# A Nanobody for a Mixed Helical Surface on a Staphylococcal ATP-Binding Cassette Protein

The target is an ATP-binding cassette domain-containing protein from *Staphylococcus*, a member of a family known for coupling ATP to mechanical work; the chain used may be one domain of it. The binder is a nanobody, which reaches its target mainly through three loops, CDR1 to CDR3. The chemical problem is one of contrast: the site sets small and greasy side chains beside polar and acidic ones, so a binder must bury hydrophobic surface without stranding charge or crowding the helices. Structures and binding effects alike are computed by a model, not measured.

Target sequence: MRLEDFSISINDLCIYNQANFEIKNNENILLTGPNGSGKSLLINLIRQKIKPDQGFIHITPSLKIGYFDQQNNNLTYRETPLNTLLALEGMTRSQAQTILAAFGFDQDKIIEPVAYLSMGEKSKLQFVLLFFSNPNLLILDEPTNYFDITTQDLIMDMIHSFSGQVLIVTHDQYLQSRFTATHWEVSNKQLHNLTLNQYRKTNTVDTLKLLDDYKTIDESGHFETEN

Starting nanobody sequence: QVQLQESGGGLVQAGGSLRLSCAASGSISSYNSMGWYRQAPGKEREFVATISSGGTALYADSVKGRFTISRDNAKNTVYLQMNSLKPEDTAVYYCAVFKPVRSRRGGYKLYWGQGTQVTVSS

Computed backbone of the complex, before any changes:
Amino acid sequence: MRLEDFSISINDLCIYNQANFEIKNNENILLTGPNGSGKSLLINLIRQKIKPDQGFIHITPSLKIGYFDQQNNNLTYRETPLNTLLALEGMTRSQAQTILAAFGFDQDKIIEPVAYLSMGEKSKLQFVLLFFSNPNLLILDEPTNYFDITTQDLIMDMIHSFSGQVLIVTHDQYLQSRFTATHWEVSNKQLHNLTLNQYRKTNTVDTLKLLDDYKTIDESGHFETEN
Amino acid sequence: QVQLQESGGGLVQAGGSLRLSCAASGSISSYNSMGWYRQAPGKEREFVATISSGGTALYADSVKGRFTISRDNAKNTVYLQMNSLKPEDTAVYYCAVFKPVRSRRGGYKLYWGQGTQVTVSS
């Protein structure tokens, strides 16, 4: 996807001025910037919830976004965790129970209304719901605020096995250190590719050729699709 | 690659007890869930119990209160204590490890052992 020379103002305040952003094929994104700089506005542009005042958005019609938000708006609070997963296409009871146990849901919690879950438990359930909903882009907005290290490690293993692309907004340095991605920063009404900028500063030889290959250099391991 | 070795199956009278063990080796991490599934002749393989690396357990309704799952993370070993066994518990019991896998649909894989037979006579 690509956002080209786009500008947008909110209540007459310019947020982006002829900015550029892209997600290349097989590329994950780490998005950073100050609170109120326009990270949520960029996410809403990508989700096509809003249109830019100027410029172009180039998004394929086949794009299916899973959007994780901090307020768990994807959850139906009167439902149970078990029924939340059973509503997914092709989800069996055995699969739902296996997944819920992996995220620390015990026997009593899987049958209680989502409304009674802690914020951390709601966030775990939202991630699981989105991951198994068959998206080709996951957008994770501050996903670790309520997760312990063990849960963060499981989430990162699942992200590494995900065949689609992931955009993460996080201040969590542990998560950033585990997430191989192109780093984009929002500042000064612009979007900056810090990965590309840092690479250009440290290398003088065929920078464009190296950038074409960089995303997948450290991806390794054999993976298999489960029945 | 994960290798799983079950043990502890056998023949037991109804109301009796058995303890199953499964040792995992190979490409396993402490955050993988481990568990037990079973298959009776002519039936589909069904969930019995699972335990997370943090020790959170889930049970099928048919075994809740009779079976207890536990794990030793240092040995990568999962145990199933089966009490008050019934003839309907007769099946091949399979050890499993939950591992997320790369998939366009956000899949996971259960790695299976070869199974151990449990037979409960009346």

Residues are numbered sequentially along each chain. On the target, one helix offers S94, Q97, T98, A101 and A102 and runs into a loop with G104, D106 and Q107; a second offers D153, L154, D157 and M158. In the starting model, the binder's CDR2 residue L58 lies against the first helix and its loop, CDR1 residue Y31 meets the second helix, and CDR3 spans both. Each design below is compared with the template, the best design so far.

## 1. S33D/R102N

Under the S33D/R102N variant, interaction with the target is predicted to be strongly disfavoured, and the starting design remains the template. In CDR1, the binder's S33 sits against the target's A102; in CDR3, R102 rests on S161. With both substitutions the model finds no reliable placement for either new side chain. One inference is that aspartate brings a charge to an alanine that cannot answer it, but the pair leaves the two effects unseparated.

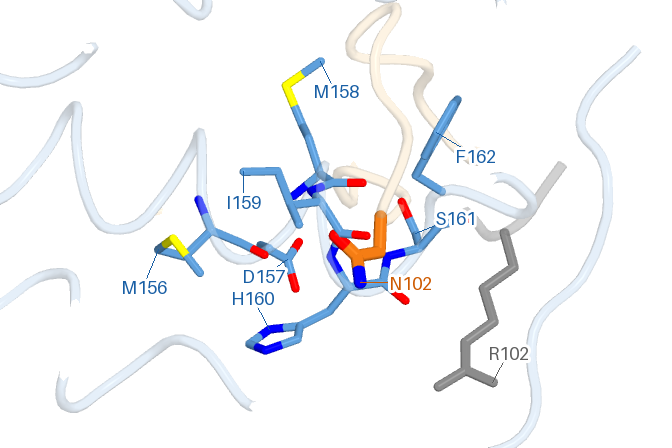
Close-up of R102N laid onto the earlier design's pose, with the old side chain in gray, the new one in orange and target residues, including D157, M158 and S161, in blue. Here and below, any dashes link polar atoms that lie close in one sampled model; the text follows the consensus of the predictions, so the two can differ.

## 2. Y31L

Y31L in the binder, compared with the template, produces tighter predicted binding, and L31 is carried forward. The CDR1 tyrosine lies against the target's D153, L154 and D157, whereas the leucine keeps only D153. The contact list shrinks, so it does not explain the gain. It suggests only that the aromatic ring and hydroxyl are not essential here.

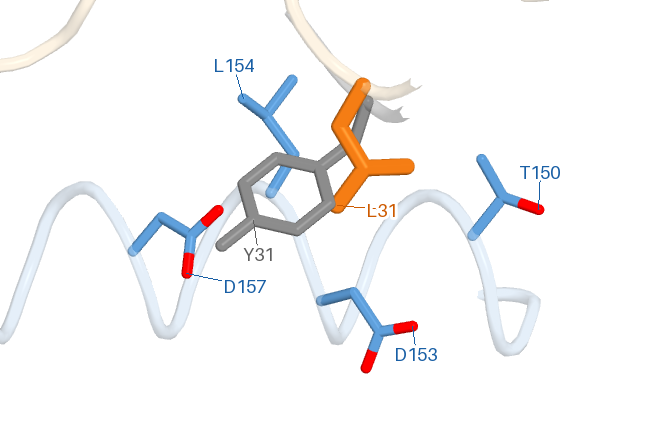
Close-up of Y31L, with target residues T150, D153, L154 and D157.

## 3. G106A

The effect of G106A on binding, judged against the template, is a predicted reduction, so G106 stays. This CDR3 glycine only grazes the target's F131, F132, N134 and F162. Alanine's backbone gains a hydrogen bond to N134, and L31 gains contact with L154, but the backbone hydrogen bond from the binder's R104 to S163 disappears. A plausible reading is that there is little room here for even a methyl group.

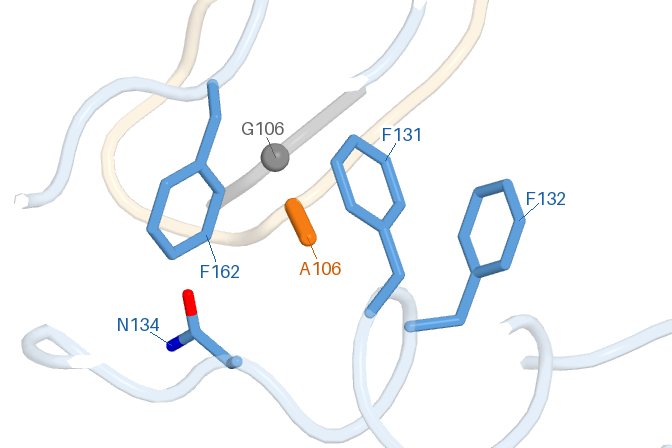
Close-up of G106A, with target residues F131, F132, N134 and F162.

## 4. L31W/L58Y

If L31W/L58Y is engineered into this binder, the target is predicted to find it a looser partner; the template is unchanged. In CDR1, W31 trades D153 for L154 and M158. In CDR2, Y58 keeps the leucine's contacts with Q97, L100, A101, D106, Q107 and I110, and adds F105, including a side-chain hydrogen bond to its backbone. Yet the pose shifts: the binder's F47 loses Q97, and T56 loses F105 and D106. Perhaps two bulky aromatics displace neighbouring contacts, though neither substitution can be blamed alone.

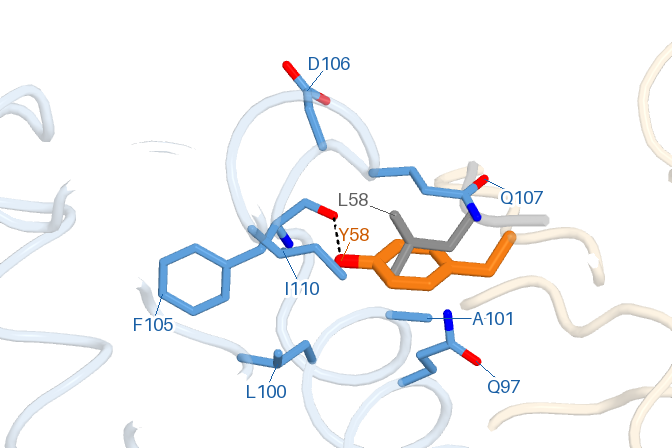
Close-up of L58Y, with target residues Q97, L100, A101, F105, D106, Q107 and I110.

## 5. S33D/G106R

The short version for S33D/G106R: likely much worse binding, and neither substitution is kept. S33 again starts against the target's A102, and G106 lies lightly along F131, F132, N134 and F162. The model places neither replacement with confidence. Arginine is long and charged where glycine has no side chain at all, which plausibly suits this aromatic patch poorly, but D33 may contribute as much.

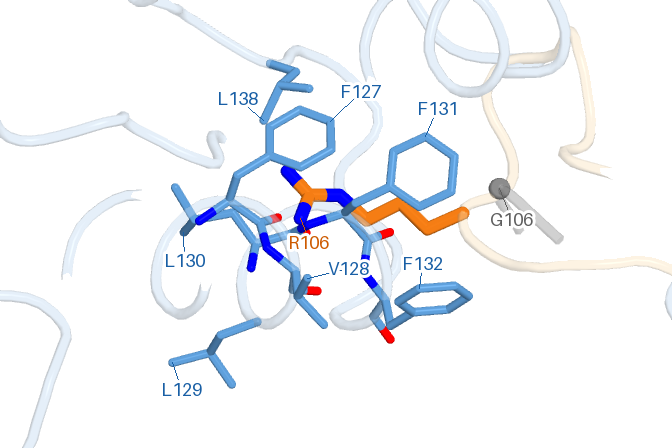
Close-up of G106R laid onto the earlier design's pose, with target residues F127, V128, L129, L130, F131, F132 and L138.

## 6. G106I

G106I in the binder is expected to lower affinity for the target by a large margin, so the template keeps its glycine. Here the CDR3 substitution stands alone. Isoleucine is greasy, as are the nearby F131, F132 and F162, yet no dependable pose emerges. The inference is that bulk, rather than polarity, is the difficulty at this position.

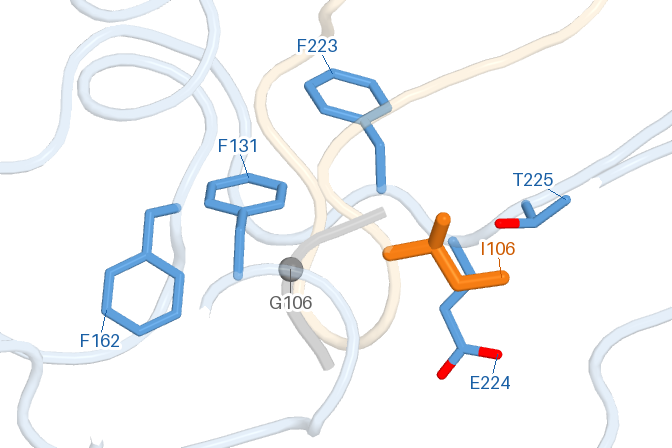
Close-up of G106I laid onto the earlier design's pose, with target residues F131, F162, F223, E224 and T225.

## 7. T56L

Under the T56L variant, interaction with the target is predicted to be strongly disfavoured, and T56 is retained. This CDR2 threonine nestles against the target's G104, F105 and D106. Leucine is larger and lacks the hydroxyl, and its placement is uncertain. Its extra bulk may not fit beside this loop.

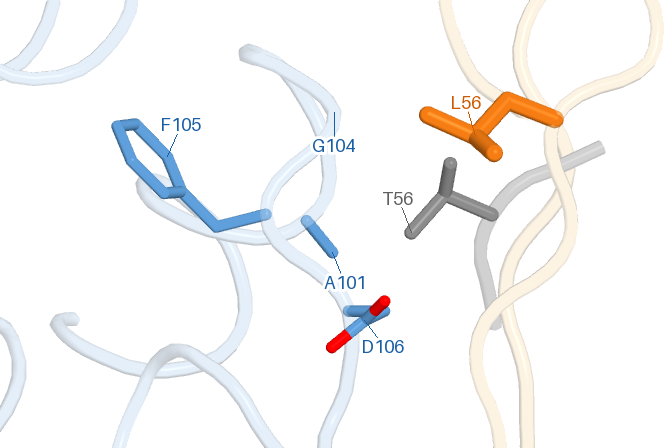
Close-up of T56L, with target residues A101, G104, F105 and D106.

## 8. T56N/L58E

T56N/L58E in the binder, compared with the template, produces much looser predicted binding, and both original residues stay. In CDR2, T56 touches G104, F105 and D106, while L58 covers Q97, L100, A101, D106, Q107 and I110. Neither new side chain is confidently placed. Glutamate puts a negative charge where leucine met greasy residues and the acidic D106, a likely mismatch, although the share owed to T56N is unknown.

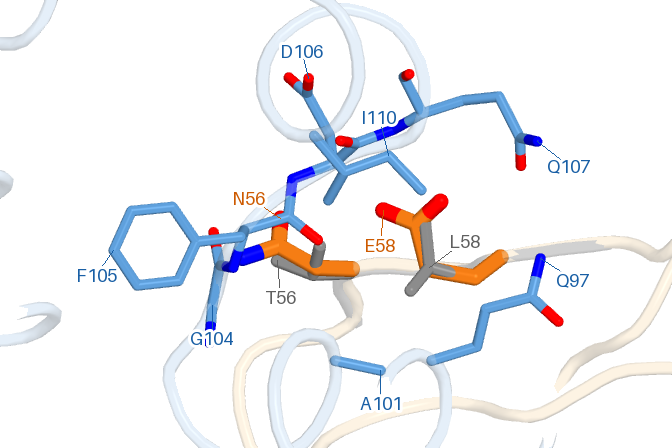
Close-up of T56N and L58E laid onto the earlier design's pose, with target residues Q97, A101, G104, F105, D106, Q107 and I110.

## 9. S33N

The effect of S33N on binding, judged against the template, is a predicted reduction, and S33 remains. The CDR1 serine rests on A102; the asparagine has no trustworthy position. Asparagine is neutral, so charge cannot be the whole difficulty at this position. A larger polar group facing alanine is a simpler inference.

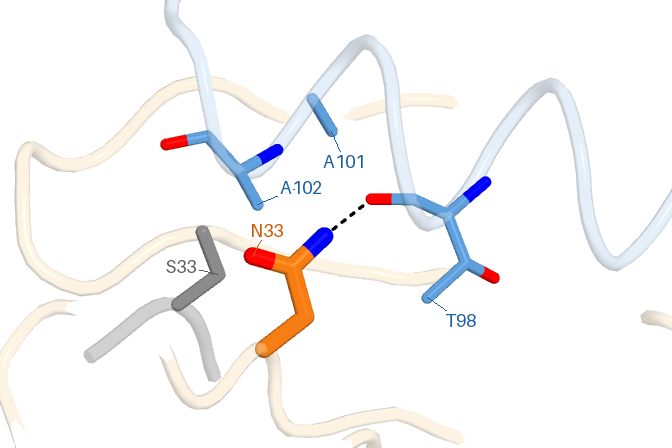
Close-up of S33N, with target residues T98, A101 and A102.

## 10. L58I/P100L

If L58I/P100L is engineered into this binder, the target is predicted to find it a tighter partner, and both substitutions join the template. In CDR2, I58 keeps Q97, A101, D106, Q107 and I110, giving up only the target's L100. In CDR3, the binder's P100 and its leucine replacement both meet M158. Elsewhere L31 swaps D153 for L154, and backbone hydrogen bonds from R102 to S161 and from R104 to S163 are lost. The contacts do not account for the gain; they show only that greasy side chains remain compatible with both places.

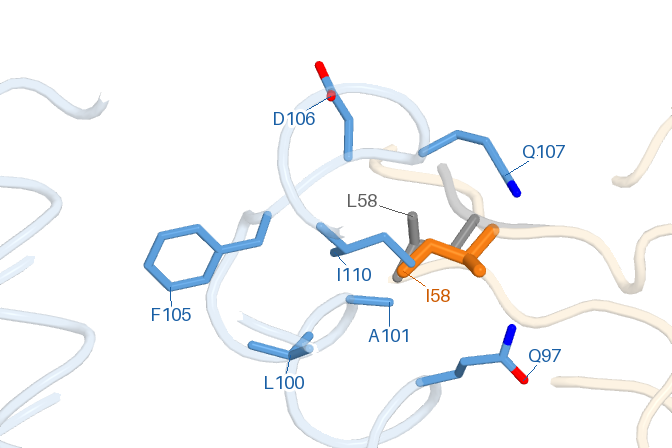
Close-up of L58I, with target residues Q97, L100, A101, F105, D106, Q107 and I110.

## 11. A57T/L110I

The short version for A57T/L110I: likely better binding, with both substitutions carried forward. The CDR2 residue at 57 lies at the fringe of D106 and Q107 before and after, and the CDR3 residue at 110 has no steady target contact in either form. The one recorded gain is the neighbouring T56 reaching A101. Any benefit is therefore probably indirect, and the contacts do not show which substitution supplies it.

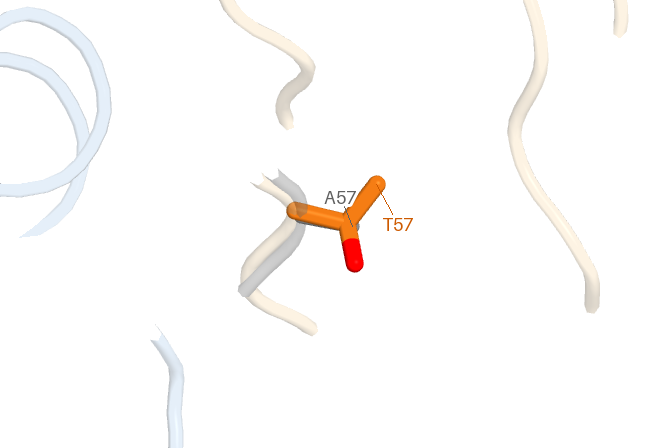
Close-up of A57T, where no target residue is close enough to be drawn.

## 12. T50Y/T56K

T50Y/T56K in the binder is expected to lower affinity for the target sharply, and both threonines stay. In CDR2, T50 sits lightly near Q97, T98 and A101, while T56 contacts A101, G104 and D106. Lysine could in principle complement the acidic D106, but the model gives neither new side chain a firm position. Both replacements are much larger than threonine, so crowding is a reasonable inference for the pair.

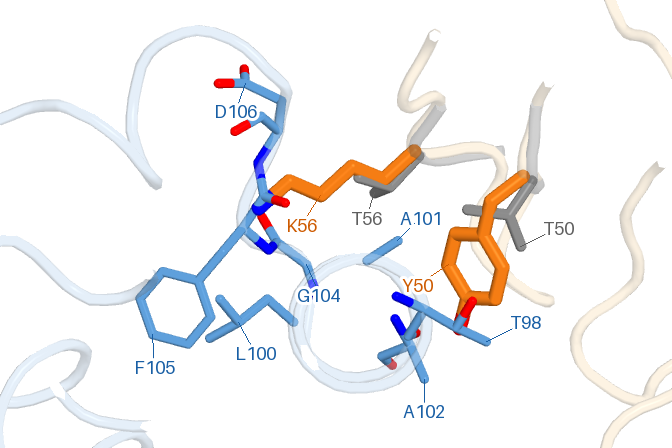
Close-up of T50Y and T56K laid onto the earlier design's pose, with target residues T98, L100, A101, A102, G104, F105 and D106.

## 13. I58P

Under the I58P variant, interaction with the target is predicted to be disfavoured, and I58 stays in the template. The CDR2 isoleucine covers Q97, A101, Q107 and I110; proline keeps A101 but otherwise turns to G104 and F105. S33 gains a side-chain hydrogen bond to the backbone of A102, while F47 gives up S94 and Q97 for A101, and T56 loses A101. Proline's compact ring probably cannot replace isoleucine's greasy coverage, notably of I110.

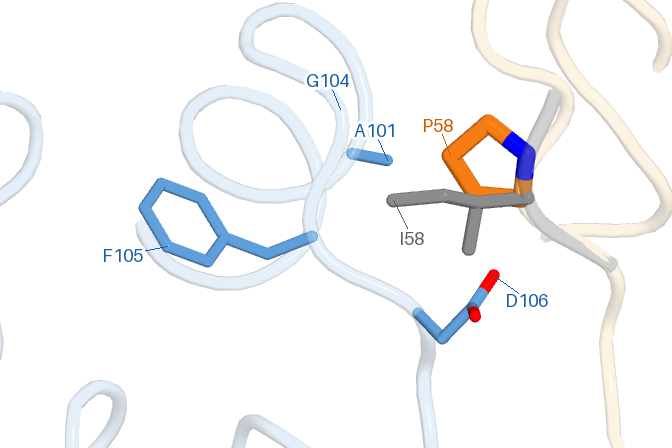
Close-up of I58P, with the old binder laid onto the new pose and target residues A101, G104, F105 and D106.

## 14. Y59D

Y59D in the binder, compared with the template, produces much looser predicted binding, so Y59 is retained. This CDR2 residue hydrogen-bonds to the target's Q107 through its backbone, and the aspartate preserves that bond. F98 gains F132, but T56 loses A101 and R102 loses S161. These modest changes do not fully explain so large a drop; losing the big aromatic side chain for a small charged one may matter indirectly.

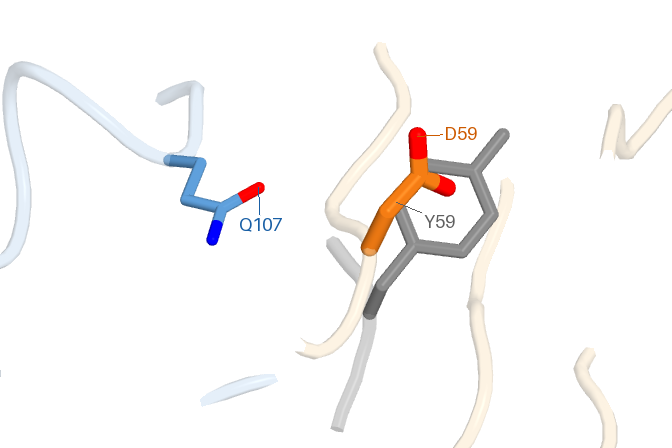
Close-up of Y59D, with target residue Q107.

## 15. V101G

The effect of V101G on binding, judged against the template, is a predicted improvement, and G101 is adopted. The CDR3 valine only brushes S161, while glycine lies lightly along F131, F132, M158 and S161. The pose shifts: L31 exchanges L154 for D153, and Y37 gains a hydrogen bond with S94, while F47 loses Q97 and F98 loses I99. Removing the side chain may let CDR3 settle differently on the target.

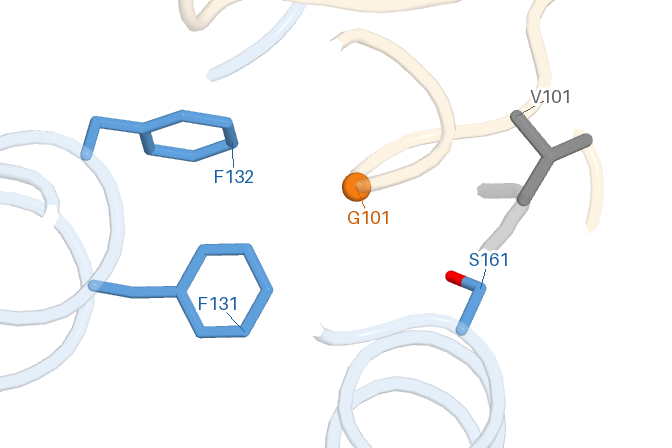
Close-up of V101G, with the old binder laid onto the new pose and target residues F131, F132 and S161.

## The Resulting Nanobody

The best design is the one reached with V101G. It combines Y31L, A57T, L58I, P100L, V101G and L110I, and is predicted to bind far better than the starting nanobody, with a confidently modelled interface.

Final nanobody sequence: QVQLQESGGGLVQAGGSLRLSCAASGSISSLNSMGWYRQAPGKEREFVATISSGGTTIYADSVKGRFTISRDNAKNTVYLQMNSLKPEDTAVYYCAVFKLGRSRRGGYKIYWGQGTQVTVSS

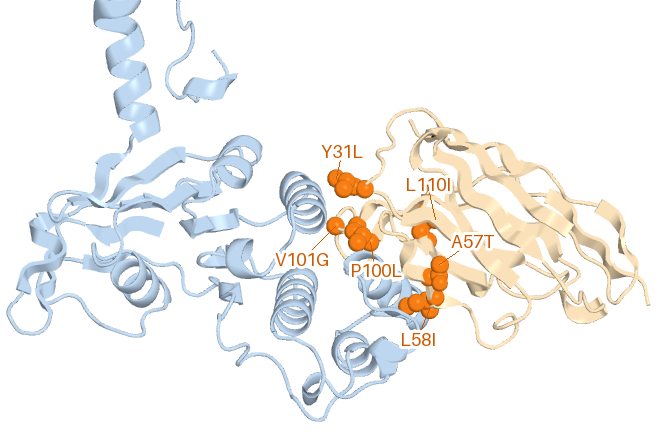
The whole final complex, with the target in pale blue, the binder in pale orange and the side chains that differ from the start as orange spheres.

## What This Target Wants from a Binder

The predictions favor a compact, greasy CDR2 centred on position 58, where leucine and isoleucine both serve against A101 and I110. Proline alone is predicted to weaken binding there, and tyrosine and glutamate appear only in losing pairs. Beside it, T56 is best kept: leucine alone fails badly, and asparagine and lysine fare no better in company. Y59 also merits keeping, although its visible hydrogen bond comes from the backbone.

In CDR1, position 31 favors leucine near D153; tryptophan loses, but only alongside L58Y. Position 33 favors the small serine against A102, since asparagine alone and aspartate in two pairs all fare worse. In CDR3, glycine is favored at 101 and at 106, where alanine and isoleucine each weaken the prediction alone and arginine does so in a pair. Leucine at 100 suits M158, though its benefit is not separated from that of L58I. The things to avoid are bulk near G106, larger polar groups facing A102, and negative charge near D106, the last resting on a paired design.